Student: How does a binder grip a helical surface crowded with carboxylates, which are costly to pull out of water, with only scattered hydrophobic side chains among them? That is the problem facing this nanobody on a Dabb family protein from Alphaproteobacteria.

The target is: MRASLLAGTLALASCAMSVQAEPDTEPHLTHNVFFELKDKDETAVQSLVDACYEYLAPHEGIVYFSAGPRHTDYKREVNDLNFDVALTIVFEDTAAQDAYQVTEPHLQFIEEFNENWASVRVFDSLAPSGSD

The starting binder is: QVQLVESGGGMVQPGGSLRLSCAASGFDSSDHIMSWVRRAPGKGPEWVSTIYGFRGRTDYADSVKGRFTISRDNAKNTLYLQMNSLKPEDTALYYCAKREYINGEPREYWGQGTQVTVSS

Predicted structure:
């Protein structure tokens, strides 16, 4: 599901309503990915974390980037334990997420690492972009 | 334009060694996944080895593991396959291959191949 907003052509008359050109404050898209690995040894976990930073962090339109191994000390009933690496990317808008999906580094990352993924769960959510 | 040119094939006796080269142009091979694939007479393509972009990780078909080594020289933009302890069943036309993505669509490039013949 894409939440693309139209970047405006500003020829719009007074009623452009601004058809409005895409609002400057489009909501940020938070993209959370939880990887469960087939081979869970420390080297495999660290390689995936490092590859997230090498292949994925340099993309345009990223507001926040984090990847890391599951923190194993937290085992409350509501803690999901069925992942080994979590990746969080906040994109400035859905257009940035859409562009990211088709880039060569992103697709090469998937090709290189996906054979060790037992499962991948993705959670995408929208949040208001705040003022700085 | 992407080009891949294999060389280094030839005839060799069983137990011998050869090093194949694949000269790449039109892209920087150091960041890309690259592979060796072979075709024996009357057979379809058989994957031999892959070198990955991330930290130069490598993988091999079981039939060549321990005998073949894939590597690359980033300064020369060249992929290699060192083949040791060669067997008659290694006789084939060897290709190097590269995949790229343009707007999310995969494209594969192959060289013309270099012949390896292992026989007494």
């Amino acid at each position: 599901m894409r939440a693309s907003l139209l970047a405006g052509t500003l020829a719009l008359a007074s009623c452009a309503m601004s058809v409005q050109a895409e609002p400057d404050t489009e909501p940020h898209l938070t993209h959370n990915v939880f990887f469960e690995l087939k081979d869970k040894d420390e080297t495999a976990v660290q390689s995936l974390v490092d590859a997230c930073y090498e292949y994925l962090a340099p993309h345009e339109g990223i507001v926040y980037f984090s990847a890391g191994p599951r923190h194993t000390d937290y085992k409350r009933e509501v803690n999901d334990l069925n992942f080994d690496v979590a990746l969080t990317i906040v994109f400035e808008d859905t257009a940035a997420q859409d562009a990211y999906q088709v880039t060569e580094p992103h697709l090469q990352f998937i090709e290189e690492f996906n054979e060790n993924w037992a499962s991948v769960r993705v959670f995408d959510s929208l949040a208001p972009s705040g003022s700085d | 334009q992407v080009q891949l040119v294999e060389s280094g094939g030839g005839m060799v006796q069983p137990g011998g060694s050869l090093r194949l080269s694949c000269a790449a142009s039109g892209f920087d091979s150091s960041d890309h996944i690259m592979s060796w694939v072979r075709r024996a007479p009357g057979k379809g393509p058989e994957w031999v080895s892959t070198i990955y972009g991330f930290r130069g990780r490598t993988d091999y078909a079981d039939s060549v593991k321990g005998r073949f080594t894939i590597s690359r020289d980033n300064a020369k933009n060249t992929l290699y396959l060192q083949m040791n302890s060669l067997k008659p069943e290694d006789t084939a036309l060897y290709y190097c291959a590269k995949r790229e993505y343009i707007n999310g669509e995969p494209r594969e490039y192959w060289g013309q191949g270099t012949q390896v013949t292992v026989s007494s």

Tutor: All structures and outcomes here are computed predictions, not measurements. Numbering runs sequentially along each chain, without an antibody scheme. At the start, the binder's CDR2 lies against target Asp50, Tyr55, Glu112 and Phe113, CDR1 sits by target Gln108, and CDR3 reaches target Val102, Leu107 and Glu111. Each trial is compared with the parent, meaning the best design so far.

Student: How should the S29I variant rank against the parent in binding the target?

Tutor: Above it, by prediction, so S29I is carried forward. Binder position 29 lies in CDR1, and neither serine nor isoleucine keeps a contact with the target. Elsewhere, binder Arg57 gains a hydrogen bond to the backbone of target Glu112. The larger hydrophobic side chain may help settle the loop, but the contacts at position 29 don't explain the gain.

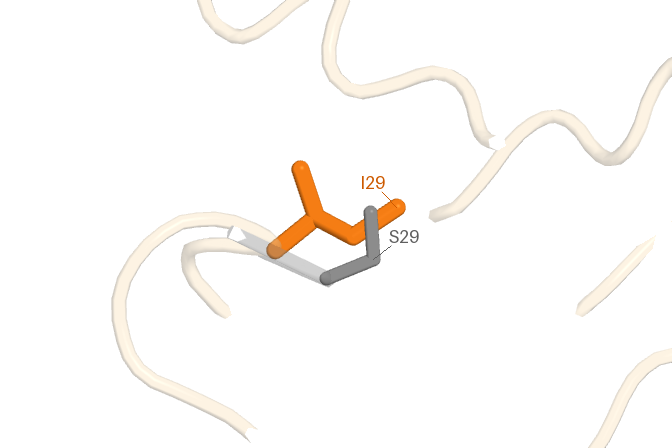
The S29I site has no target residue near enough to draw; in close-ups, the old side chain is gray, the new one orange and target residues blue. The close-ups each come from a single predicted structure, whose polar contacts are dashed; some don't hold up in repeat predictions, and the text doesn't count them.

Student: Do G53R and K98H together push the predicted affinity up or down?

Tutor: Neither, it seems, and the parent stays. In CDR2, binder Gly53 makes a backbone hydrogen bond to target Glu112, whereas Arg53 rests against target Tyr55 and hydrogen bonds to Gln108. Binder position 98, in CDR3, has no lasting contact with either side chain.

Binder Tyr101 adds a backbone hydrogen bond to target Glu104. However, binder Ile33 loses its packing against target Gln108 and Glu112, binder Arg99 loses its packing against target Glu111, and binder Asp59 comes near the like charge of target Glu115. The gains and losses may cancel.

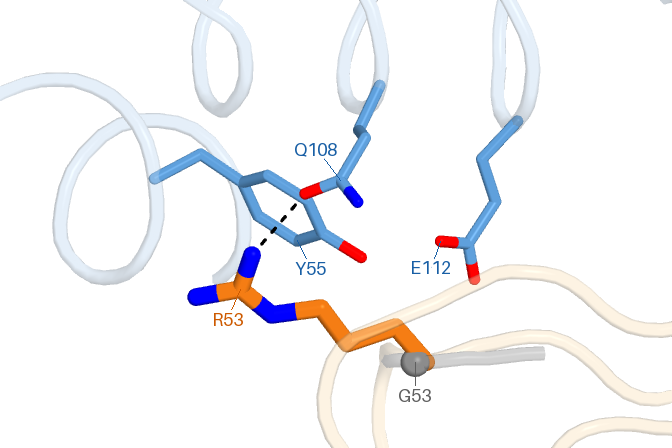
G53R is shown with target Tyr55, Gln108 and Glu112.

Student: Does D31K improve the computed affinity?

Tutor: Yes, it is predicted to improve, and Lys31 joins the parent. This CDR1 residue hydrogen bonds to target Gln108 through its backbone both before and after, so no new contact accounts for the result. A reasonable inference is that trading a negative charge for a positive one suits this acidic surface even at a distance.

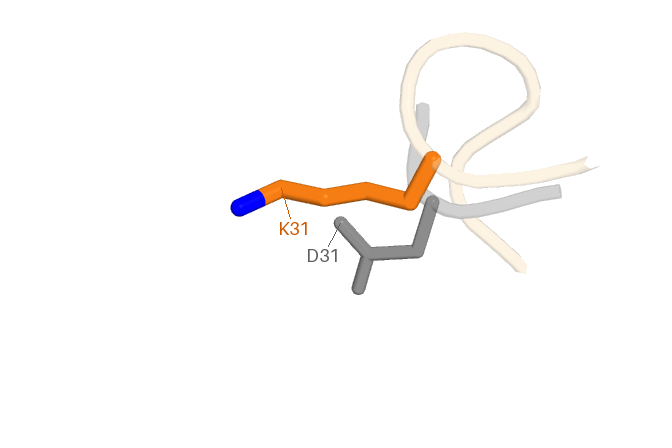
D31K is shown with no target residue close enough to draw.

Student: Following F54N, how does the binder compare with the parent?

Tutor: It is predicted to bind far worse, so Phe54 stays. This CDR2 ring nestles among target Ser47, Asp50, Ala51, Glu54, Tyr55 and Phe113, while its backbone hydrogen bonds to target Tyr55 and Glu112. The small, polar asparagine retains only the packing against target Glu54.

The neighbors shift too. Binder Gly53 switches its backbone hydrogen bond from target Glu112 to Tyr55, and that glutamate loses contact with binder Ile33 while gaining a salt bridge to binder Arg57. Apparently none of this replaces a well-buried ring.

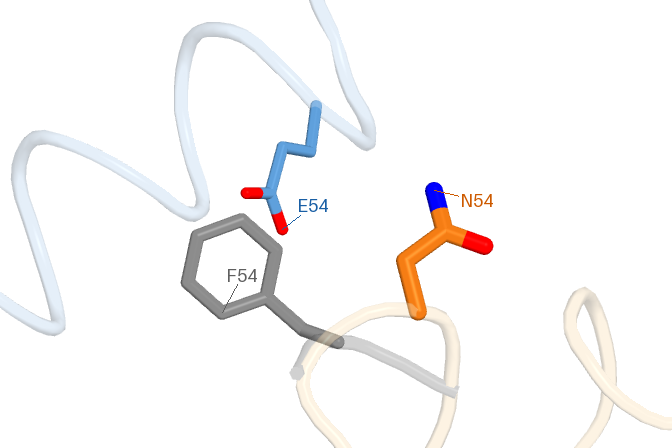
F54N is shown with target Glu54, with the old binder laid onto the new pose.

Student: Are G104V and E108D likely to make the binder stickier?

Tutor: Yes, it is expected to be stickier, and both CDR3 substitutions are kept. Binder Gly104 only grazes target Leu107, while valine packs against both target Val102 and Leu107. Binder position 108 has no persistent contact as glutamate or aspartate, and binder Arg55 picks up packing against target Asp50. Covering the hydrophobic patch is the plausible cause, though this trial cannot separate the two substitutions.

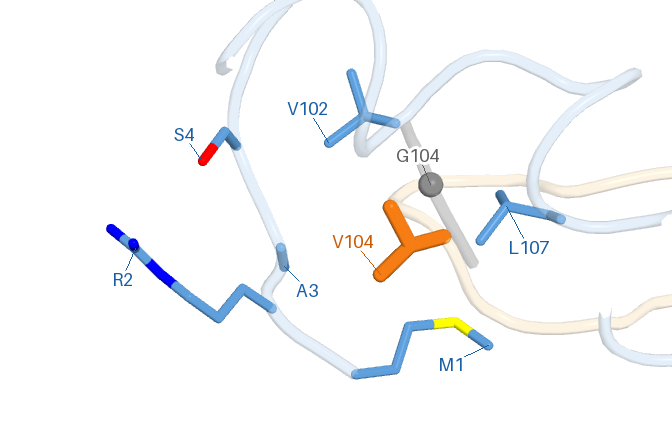
G104V is shown with target Val102, Leu107 and Met1 through Ser4.

Student: Where should a variant with R99K and E100N rank?

Tutor: Far below the parent in predicted binding, so neither is kept. In the parent's CDR3, Arg99 forms a salt bridge with target Glu111, and binder Glu100 just brushes target Glu104. The variant cannot be placed reliably on the target, so its contacts are unknown. Lysine keeps the charge but lacks arginine's reach and broad hydrogen-bonding group. That may matter, although E100N could also be responsible.

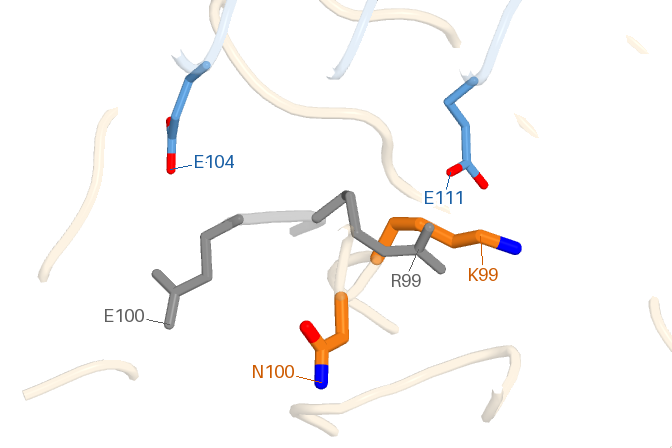
R99K and E100N are shown with target Glu104 and Glu111.

Student: Which way does Y101V push affinity?

Tutor: Sharply down in the prediction, and the parent stands. Binder Tyr101, in CDR3, lies along target Glu104, Leu107 and Gln108 and hydrogen bonds to Glu111. No dependable pose emerges with valine, which is presumably too short to cover that stretch of helix and has no hydroxyl to offer.

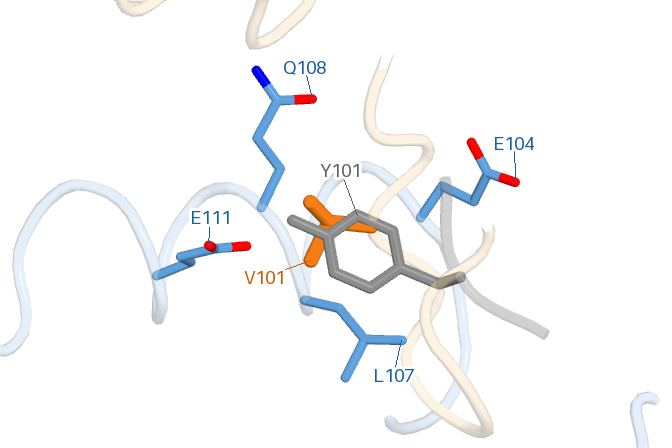
Y101V is laid onto the earlier design's pose, beside target Glu104, Leu107, Gln108 and Glu111.

Student: Does V104M improve affinity?

Tutor: No, predicted affinity holds about steady, so binder Val104 remains. Methionine packs against the same target residues as valine, Val102 and Leu107. The patch seems to accept either hydrophobic shape, with no evident reward for extra length.

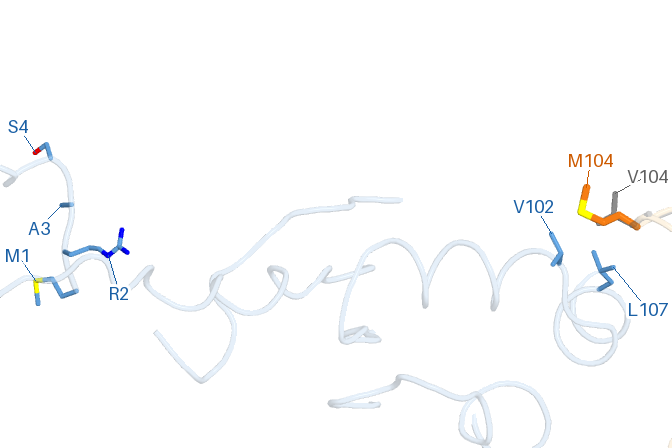
V104M is shown with target Val102, Leu107 and Met1 through Ser4.

Student: With R55N and V104I, how does binding compare with the parent's?

Tutor: It is predicted to be much worse, and both are dropped. In CDR2, binder Arg55 leans against target Asp50 and forms a salt bridge with it, while binder Val104 covers target Val102 and Leu107. The variant's placement is too uncertain to read contacts from. Neutral asparagine cannot make the salt bridge, so I suspect R55N, but tolerance of flexible methionine at binder position 104 doesn't prove that branched isoleucine fits.

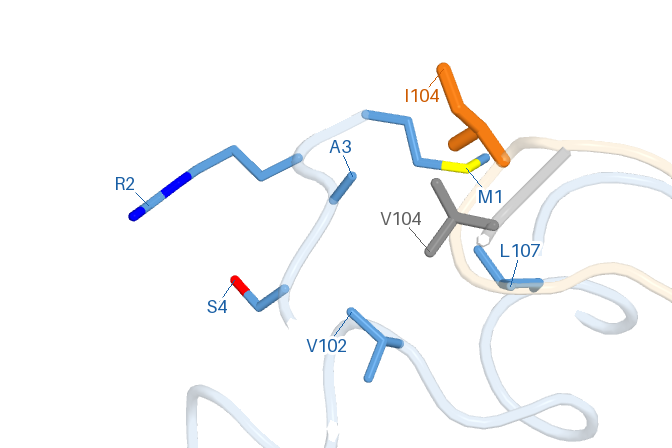
V104I is laid onto the earlier design's pose, beside target Val102, Leu107 and Met1 through Ser4.

Student: Is K98R likely to make the binder stickier?

Tutor: No, it is predicted to be far less sticky, so Lys98 stays. In this parent, the lysine makes only glancing contact with target Glu104, and the arginine variant has no trustworthy pose. The contacts don't explain so large a drop. Charge is conserved, and histidine is tolerated here alongside G53R, so perhaps arginine's particular shape disturbs the base of CDR3.

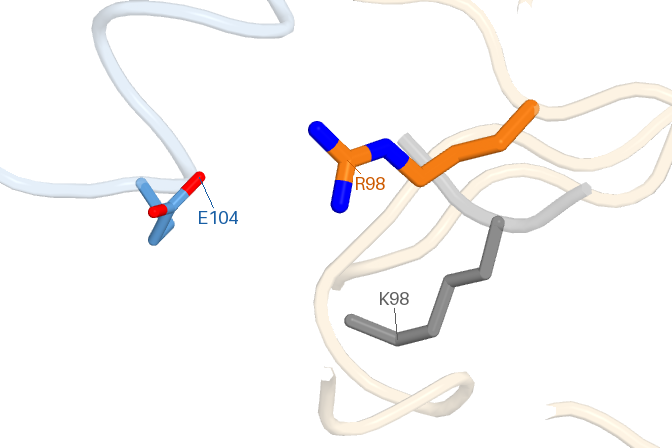
K98R is shown with target Glu104.

Student: How should F54M with R99Y rank against the parent?

Tutor: Far below it, as modelled, and the parent is unchanged. The substitutions remove both the binder ring lodged beside target Tyr55 and Phe113 and the binder's salt bridge to target Glu111. No convincing complex is predicted. Methionine is hydrophobic but lacks a flat face, and tyrosine lacks a positive charge, so either substitution or both could be to blame.

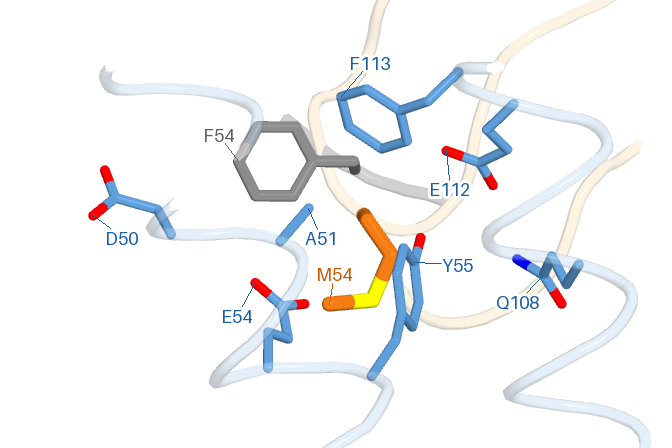
F54M is laid onto the earlier design's pose, among target residues including Asp50, Ala51, Glu54, Tyr55 and Phe113.

Student: Does Y101I move affinity up or down?

Tutor: Far down, by prediction, so it is set aside. The variant finds no reliable arrangement to replace the tyrosine's packing along target Glu104, Leu107 and Gln108 or its hydrogen bond to target Glu111. One more carbon than valine apparently does not make up for the missing ring and hydroxyl.

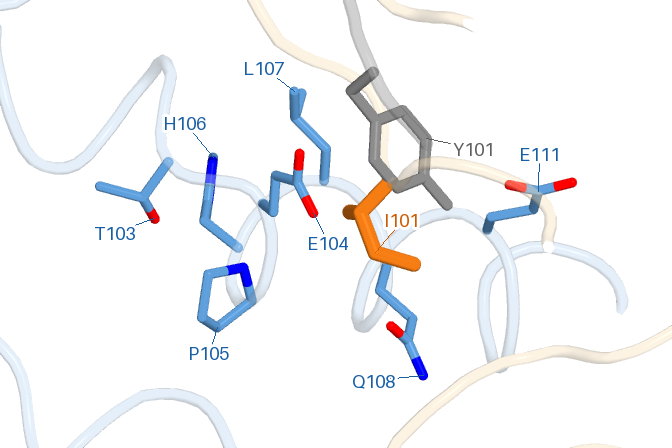
Y101I is laid onto the earlier design's pose, beside target residues including Glu104, Leu107, Gln108 and Glu111.

Student: Do I33G and Y52R improve affinity?

Tutor: No, computed affinity drops steeply, and neither is carried forward. Binder Ile33, in CDR1, sits against target Gln108, Glu111 and Glu112, and binder Tyr52, in CDR2, also rests on target Glu112. Where the variant would sit is unclear. Glycine removes a side chain and loosens the backbone, and although arginine might seem a good partner for glutamate, the added charge doesn't rescue the pair. Packing against these polar residues may matter, but neither substitution is tested alone.

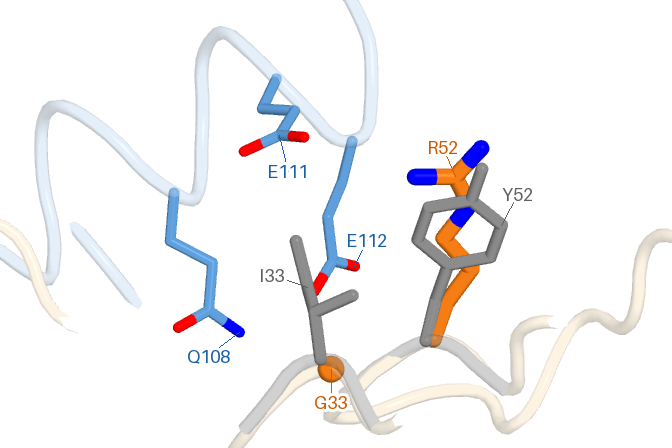
I33G and Y52R are laid onto the earlier design's pose, beside target Gln108, Glu111 and Glu112.

Student: Following Y101L, how does the binder fare against the parent?

Tutor: It is expected to bind far worse, and Tyr101 is retained. Leucine gives no credible pose, where tyrosine spans target Glu104, Leu107 and Gln108 and bonds to Glu111. Since leucine branches farther from the backbone than valine or isoleucine, their branching alone is an unlikely explanation. All three lack the ring and the hydroxyl, and these trials can't say which matters more.

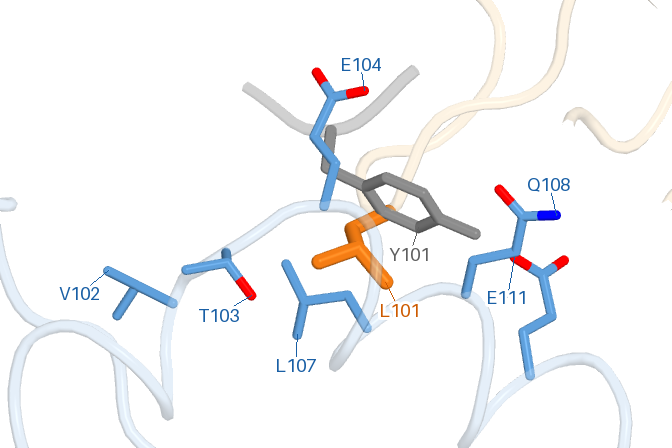
Y101L is laid onto the earlier design's pose, beside target residues including Val102, Glu104, Leu107, Gln108 and Glu111.

Student: Are H32Q and F54V likely to give a stickier binder?

Tutor: No, the prediction is a much less sticky one, so the parent stays. In CDR1, binder His32 only skims target Gln108, and glutamine makes a hydrogen bond to it. But binder Val54 scarcely reaches target Tyr55 and loses phenylalanine's other contacts.

Binder Arg55 gives up packing on target Asp50 for contact with target Tyr55 and a salt bridge to target Glu54. As with F54N, target Glu112 gains a salt bridge to binder Arg57 but loses binder Ile33 and Gly53. That resemblance points to the missing ring, though H32Q may contribute.

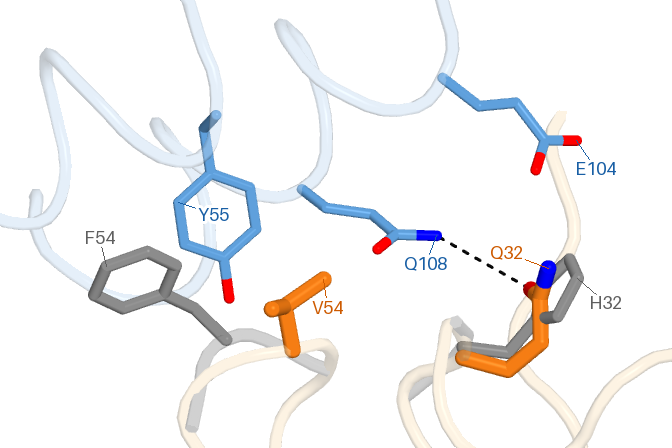
F54V and H32Q are shown with target Tyr55, Glu104 and Gln108, with the old binder laid onto the new pose.

Student: Which design is best overall?

Tutor: The one carrying S29I, D31K, G104V and E108D. It is predicted to bind far better than the start, with a confidently modelled interface.

Its sequence is: QVQLVESGGGMVQPGGSLRLSCAASGFDISKHIMSWVRRAPGKGPEWVSTIYGFRGRTDYADSVKGRFTISRDNAKNTLYLQMNSLKPEDTALYYCAKREYINVEPRDYWGQGTQVTVSS

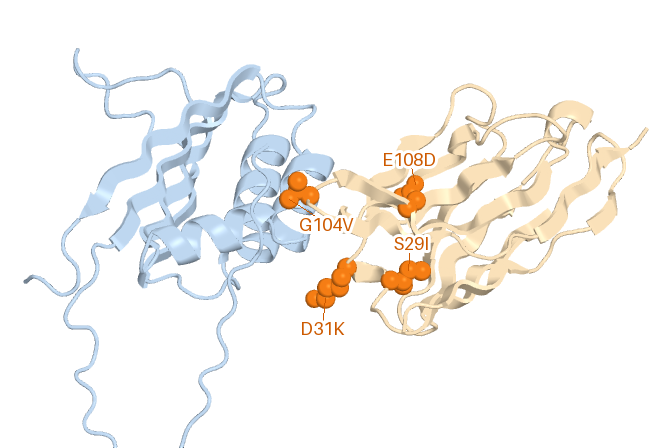
The whole final complex is shown with the target pale blue, the binder pale orange and the side chains that differ from the start as orange spheres.

Student: So what does this target want from a binder?

Tutor: The predictions favor two aromatic anchors: binder Phe54 against target Ala51, Tyr55 and Phe113, and binder Tyr101 along target Leu107 with a hydrogen bond to Glu111. Around them, they favor binder Arg55 and Arg99 paired with target Asp50 and Glu111, and packing from binder Ile33 and Tyr52, though that evidence comes from paired substitutions. Valine or methionine at binder position 104 suits the patch at target Val102 and Leu107. In CDR1, the predictions prefer lysine to aspartate at position 31 and, for less clear reasons, isoleucine to serine at 29.

They argue against replacing either anchor with a small polar or aliphatic side chain, and against assuming that a swap is safe because it conserves charge, as K98R shows. Positive charge appears useful on this acidic surface, provided the aromatic packing stays intact.